Designing a minibinder against the nucleoside diphosphate kinase regulator

The target was the nucleoside diphosphate kinase regulator from Pseudomonadaceae.

Target sequence: MNKSPAIVMTRLDIQRLEKVMADIPAPLEMLEALEDEMLRARVIGHKQIASDVVTMNSTVRFVDEASDREFVLTLVYPDQAGRPGTISVLAPVGMALIGLKVGQSINWQGPAGRPLRLKIIDVLYQPEANGDFHL

Starting binder sequence: MSELDKLIERLENDEDVADFLVSILSRRFRWGTTLTREKAVNLFANVLGVSPDYIRERPEELEKFIKLVEALKPYGDKLTKEDVIEAARIVRSQ

All structures and outcomes described here were computed, not measured by experiment.

The first variant changed N to D at position 46, in the binder's third helix, and predicted affinity fell relative to the starting baseline. N46 had lightly brushed target R11, M38, L39, A41 and V43. The variant could not be placed reliably, so its contacts are unknown, but a negative charge may be unwelcome beside this largely nonpolar patch.

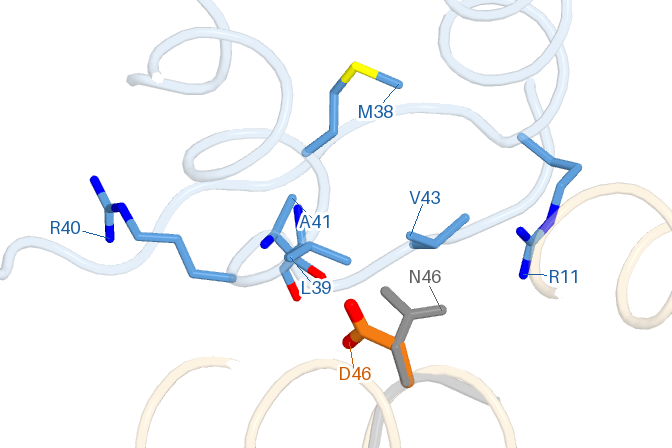
N to D at position 46, overlaid on the baseline pose near target R11, M38, L39 and A41, with the old side chain gray, the new one orange and target residues blue. In every panel, a dashed line is a polar contact in that particular model; a bond that most other predictions lack is treated as absent in the text.

A to L at position 40, in the same helix, improved predicted binding. Neither residue held a steady target contact, so leucine may have acted through packing within the binder. Elsewhere, binder R27 gained a salt bridge to target E18, binder W31 reached target M21, and binder N46 hydrogen-bonded to the backbone of target A41, while binder F20 lost contact with target E18. This variant became the baseline.

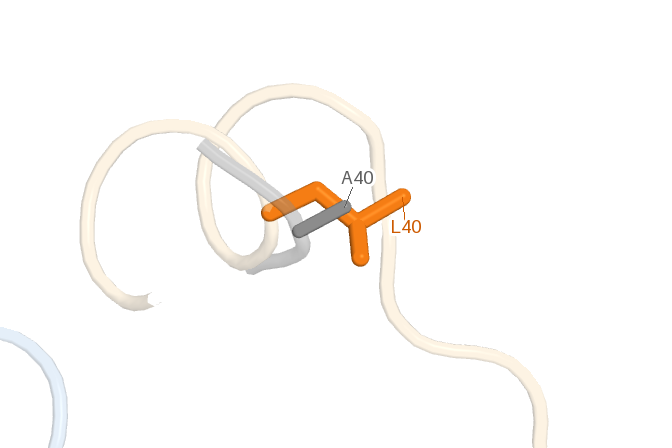
A to L at position 40, with no target residue close enough to show.

With S to R at position 23, in the second helix, the design was a poorer predicted binder. Like serine, arginine only grazed target E18, forming no salt bridge to offset the loss of contact between binder W31 and target M21.

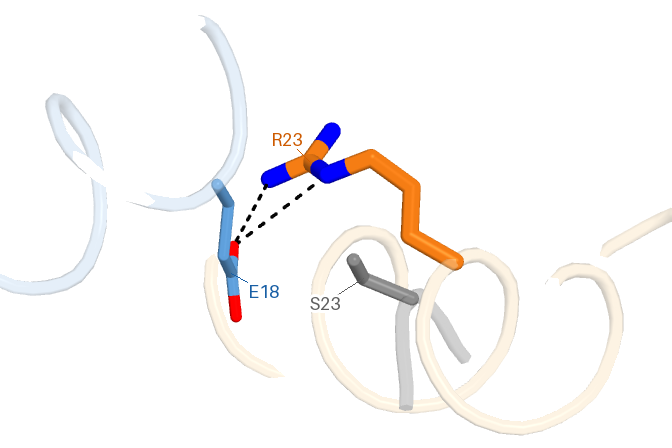
S to R at position 23, beside target E18.

R to N at position 28, also in the second helix, greatly reduced predicted binding. R28 had formed salt bridges with target E35 and D36. No dependable pose emerged for the variant, but a short, neutral asparagine would lack both the reach and the charge to pair with those acids.

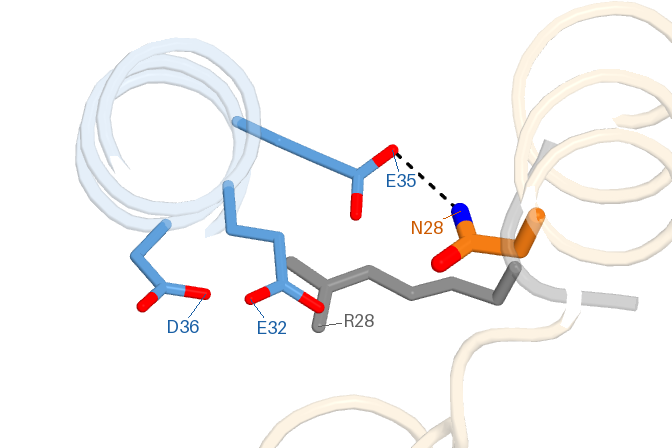
R to N at position 28, with target E32, E35 and D36.

The next variant combined D to E at position 5, S to R at position 23 and K to Q at position 39, and predicted affinity fell. Position 5 made no lasting target contact, and R23 only skimmed target E18 and A22. In the third helix, Q39 replaced lysine's salt bridge to target D36 with a hydrogen bond. Binder W31 again lost target M21, as with R23 alone, though the fall cannot be assigned to one edit.

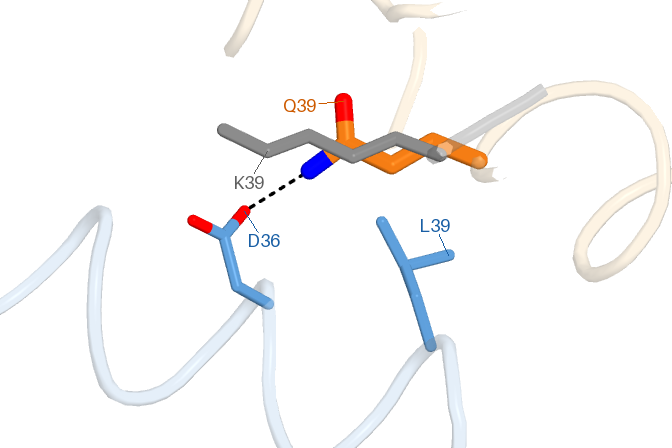
K to Q at position 39, with target D36 and L39.

I to V at position 24, in the second helix, left predicted binding essentially unchanged. Valine, one carbon smaller, rested against target E35 and L39 as isoleucine had, and binder F20 regained target E18. The baseline kept isoleucine.

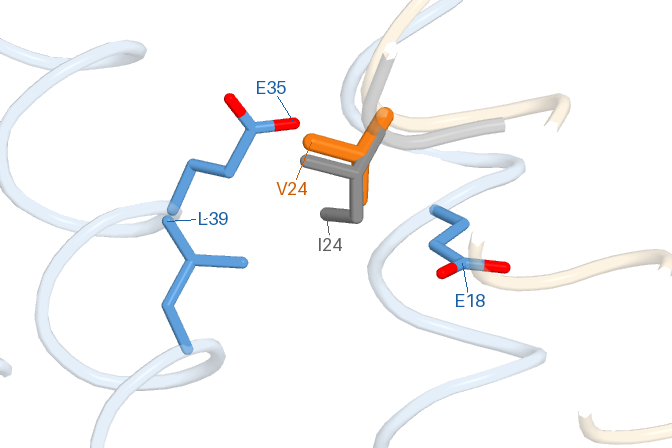
I to V at position 24, with target E18, E35 and L39.

After F to M at position 29, in the second helix, predicted affinity rose. Neither side chain engaged the target steadily, but the neighbouring binder R28 gained packing and a salt bridge with target E32. Flexible methionine may have let the helix settle more favorably against the target's acids. M29 joined the baseline.

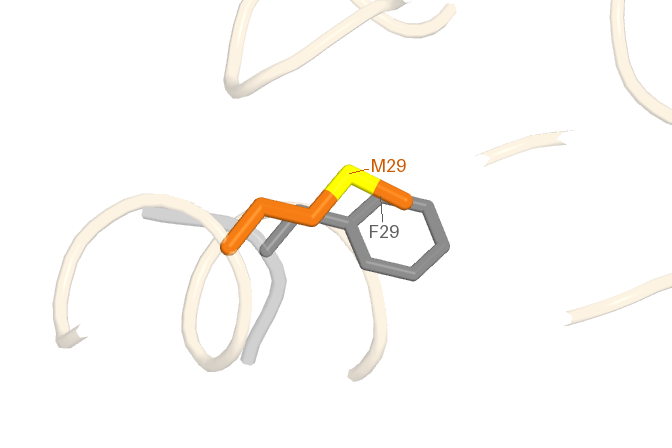
F to M at position 29, with no target residue near enough to draw.

N to R at position 46 made a poorer predicted binder. Asparagine had hydrogen-bonded to the backbone of target L39 and A41. Arginine kept those bonds, added one to target M38 and lay against target L39 and V43. However, binder S23, W31 and N42 lost their respective interactions with target E18, M21 and R40. The long side chain probably made its local gains at the expense of the wider fit.

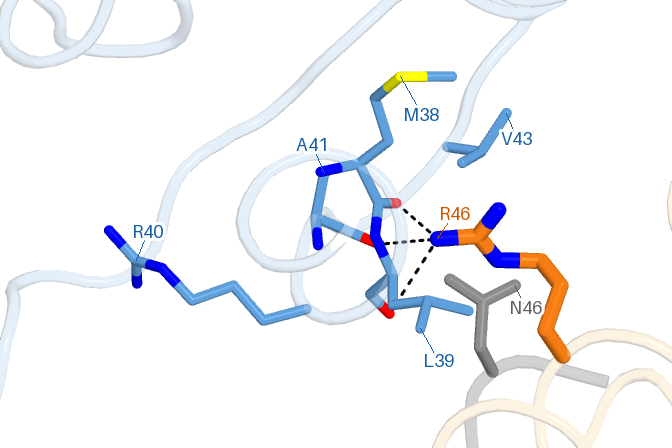
N to R at position 46, among target M38, L39, R40, A41 and V43.

D to E at position 5, in the first helix, made no appreciable difference to predicted binding. The edit preserved the charge at a site with no steady target contact before or after, and it was not kept.

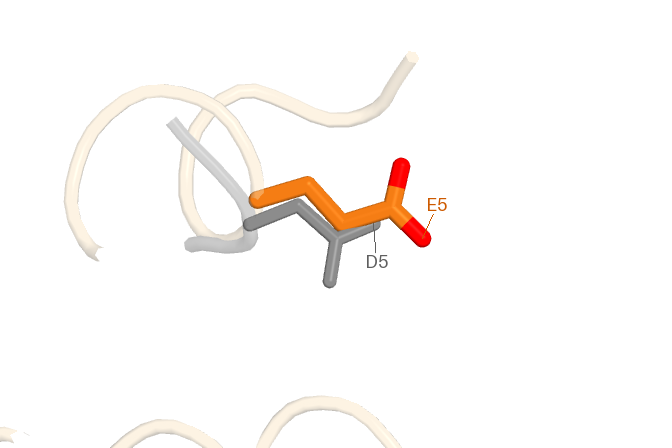
D to E at position 5, with no target residue in range.

I to V at position 24 was tried again, now alongside M29, and predicted affinity rose sharply. Valine stayed against target L39 but gave up target E35. Binder F20 regained target E18 as binder S23 lost its hydrogen bond to that residue, and binder N46 added a bond to the backbone of target M38. These shifts do not fully explain so large a gain. Since the same edit had been neutral with F29, its value apparently depended on the surrounding binder residues. V24 entered the baseline.

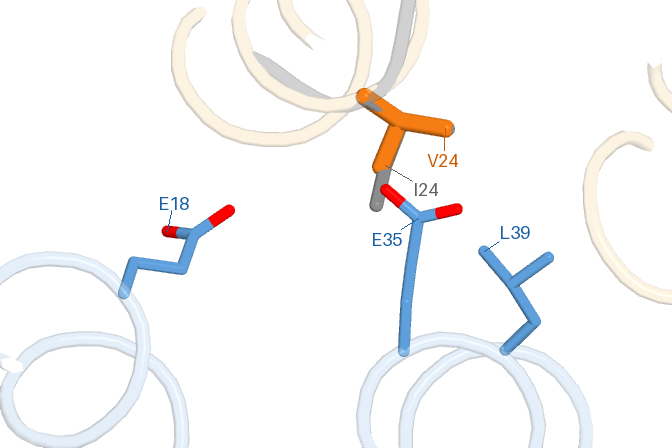
I to V at position 24, near target E18, E35 and L39.

D to H at position 16, in the second helix, reduced predicted binding. Both residues lay against target R11 and hydrogen-bonded to target Q15, so the contacts alone do not explain the result. Losing a negative charge beside the arginine is a plausible cause.

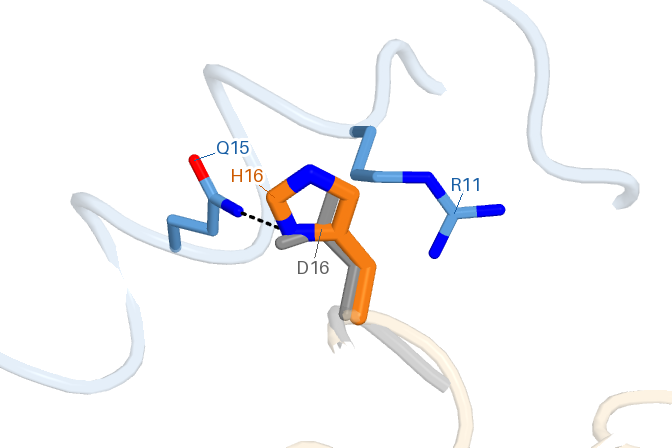
D to H at position 16, with target R11 and Q15.

Another variant combined S to R at position 23, S to A at position 26 and L to I at position 79, and was a better predicted binder. Where serine had scarcely reached target E18, R23 now pressed against it and formed a salt bridge, and binder R27 also gained packing there. Position 26, in the second helix, and position 79, in a loop, had no steady target contacts before or after. The bridge, absent from earlier R23 variants, may have helped, but no edit was isolated on this baseline. All three were carried forward.

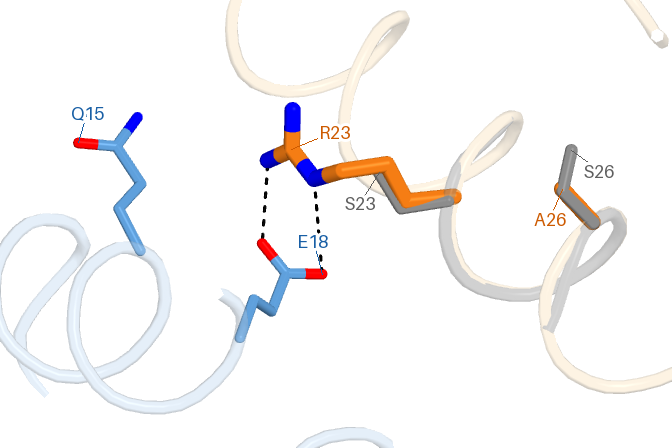
S to R at position 23 and S to A at position 26, with target Q15 and E18.

When W was changed to R at position 31, in the second helix, predicted affinity fell steeply. Tryptophan had spread across target M21, L28, L31, E32 and E35. The variant's placement was uncertain, but arginine presumably could not replace a broad ring against methionine and leucines, even with acids nearby.

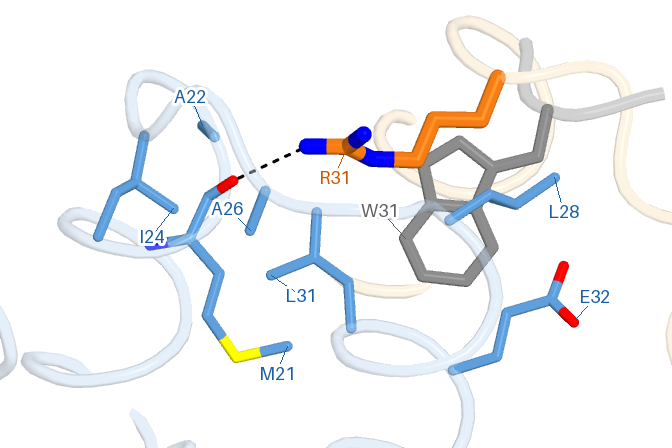
W to R at position 31, with target M21, L28, L31 and E32.

Together, T to S at position 36, K to Q at position 39 and A to M at position 71 left predicted binding about the same. Neither loop position 36 nor position 71, in the fifth helix, engaged the target. Q39 gave up lysine's salt bridge to target D36 and leaned on target L39 instead, suggesting that the bridge was dispensable in this combination. The baseline stood.

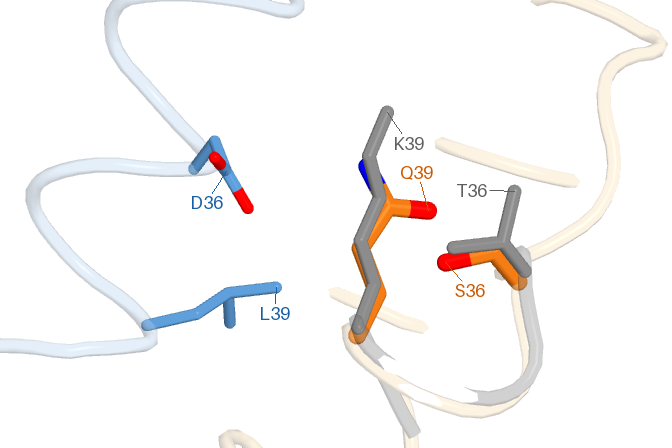
K to Q at position 39 and T to S at position 36, with target D36 and L39.

A to M at position 71 was then made alone, and predicted affinity held level. Methionine, like alanine, found no steady partner on the target, and the edit was not retained.

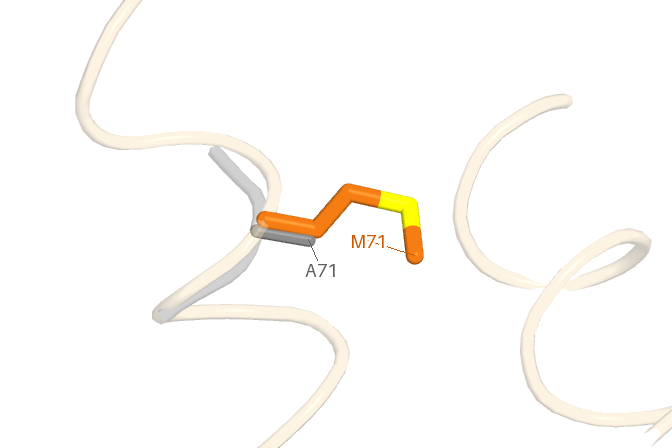
A to M at position 71, with no target residue close enough to appear.

Repeating D to H at position 16 on the newer baseline gave a much poorer predicted binder. Histidine still touched target R11, but this time the hydrogen bond to target Q15 was lost along with the negative charge, which may explain the larger penalty.

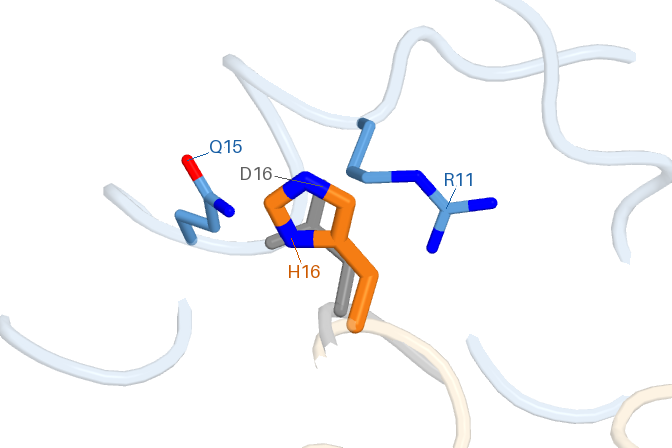
D to H at position 16, beside target R11 and Q15.

N to L at position 42, in the third helix, reduced predicted binding. Both side chains sat against target L39 and R40, while binder T33 lost its packing against target E32. The local contacts offer no clear explanation, although a polar amide may suit the neighbouring arginine better than leucine does.

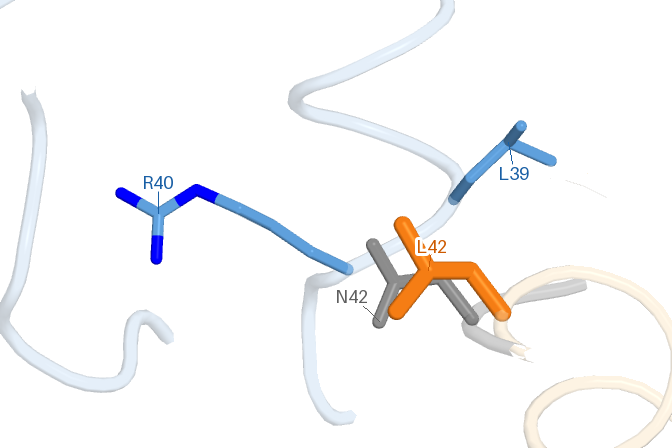
N to L at position 42, with target L39 and R40.

The best design overall carried R23, V24, A26, M29, L40 and I79, and was a far better predicted binder than the start, with a confidently modelled interface.

Final binder sequence: MSELDKLIERLENDEDVADFLVRVLARRMRWGTTLTREKLVNLFANVLGVSPDYIRERPEELEKFIKLVEALKPYGDKITKEDVIEAARIVRSQ

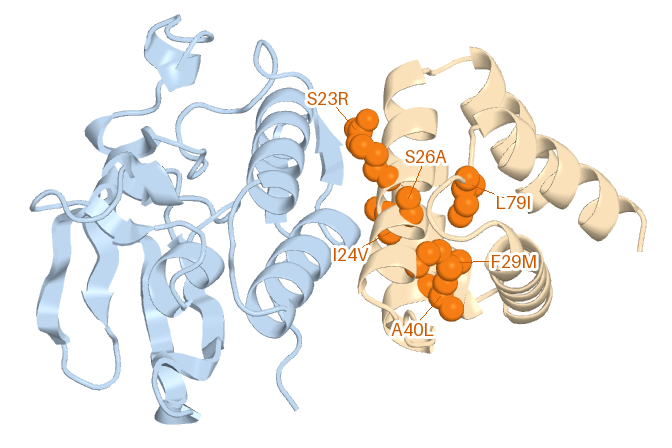
The final complex, with the target pale blue, the binder pale orange and side chains that differ from the start as orange spheres.

For this target, the predictions favored a binder whose second helix combined positive charges with nonpolar packing. Binder R23, R27 and R28 paired with the acidic surface formed by target E18, E32, E35 and D36. A large aromatic residue at binder position 31 covered target M21, L28 and L31, while binder F20, V24 and L43 gathered around target L39. Small polar side chains suited the remaining tested sites nearby: aspartate at binder position 16 beside target R11 and Q15, asparagine at 42 against target L39 and R40, and asparagine at 46 along the backbone of target M38, L39 and A41.

In the binder, the predictions disfavored a short neutral residue at 28, arginine at 31, histidine at 16, leucine at 42, and aspartate or arginine at 46. They favored L40 and M29 despite their lack of steady target contact, and V24 and R23 only in company with other edits, so a side chain's predicted value depended on the design around it.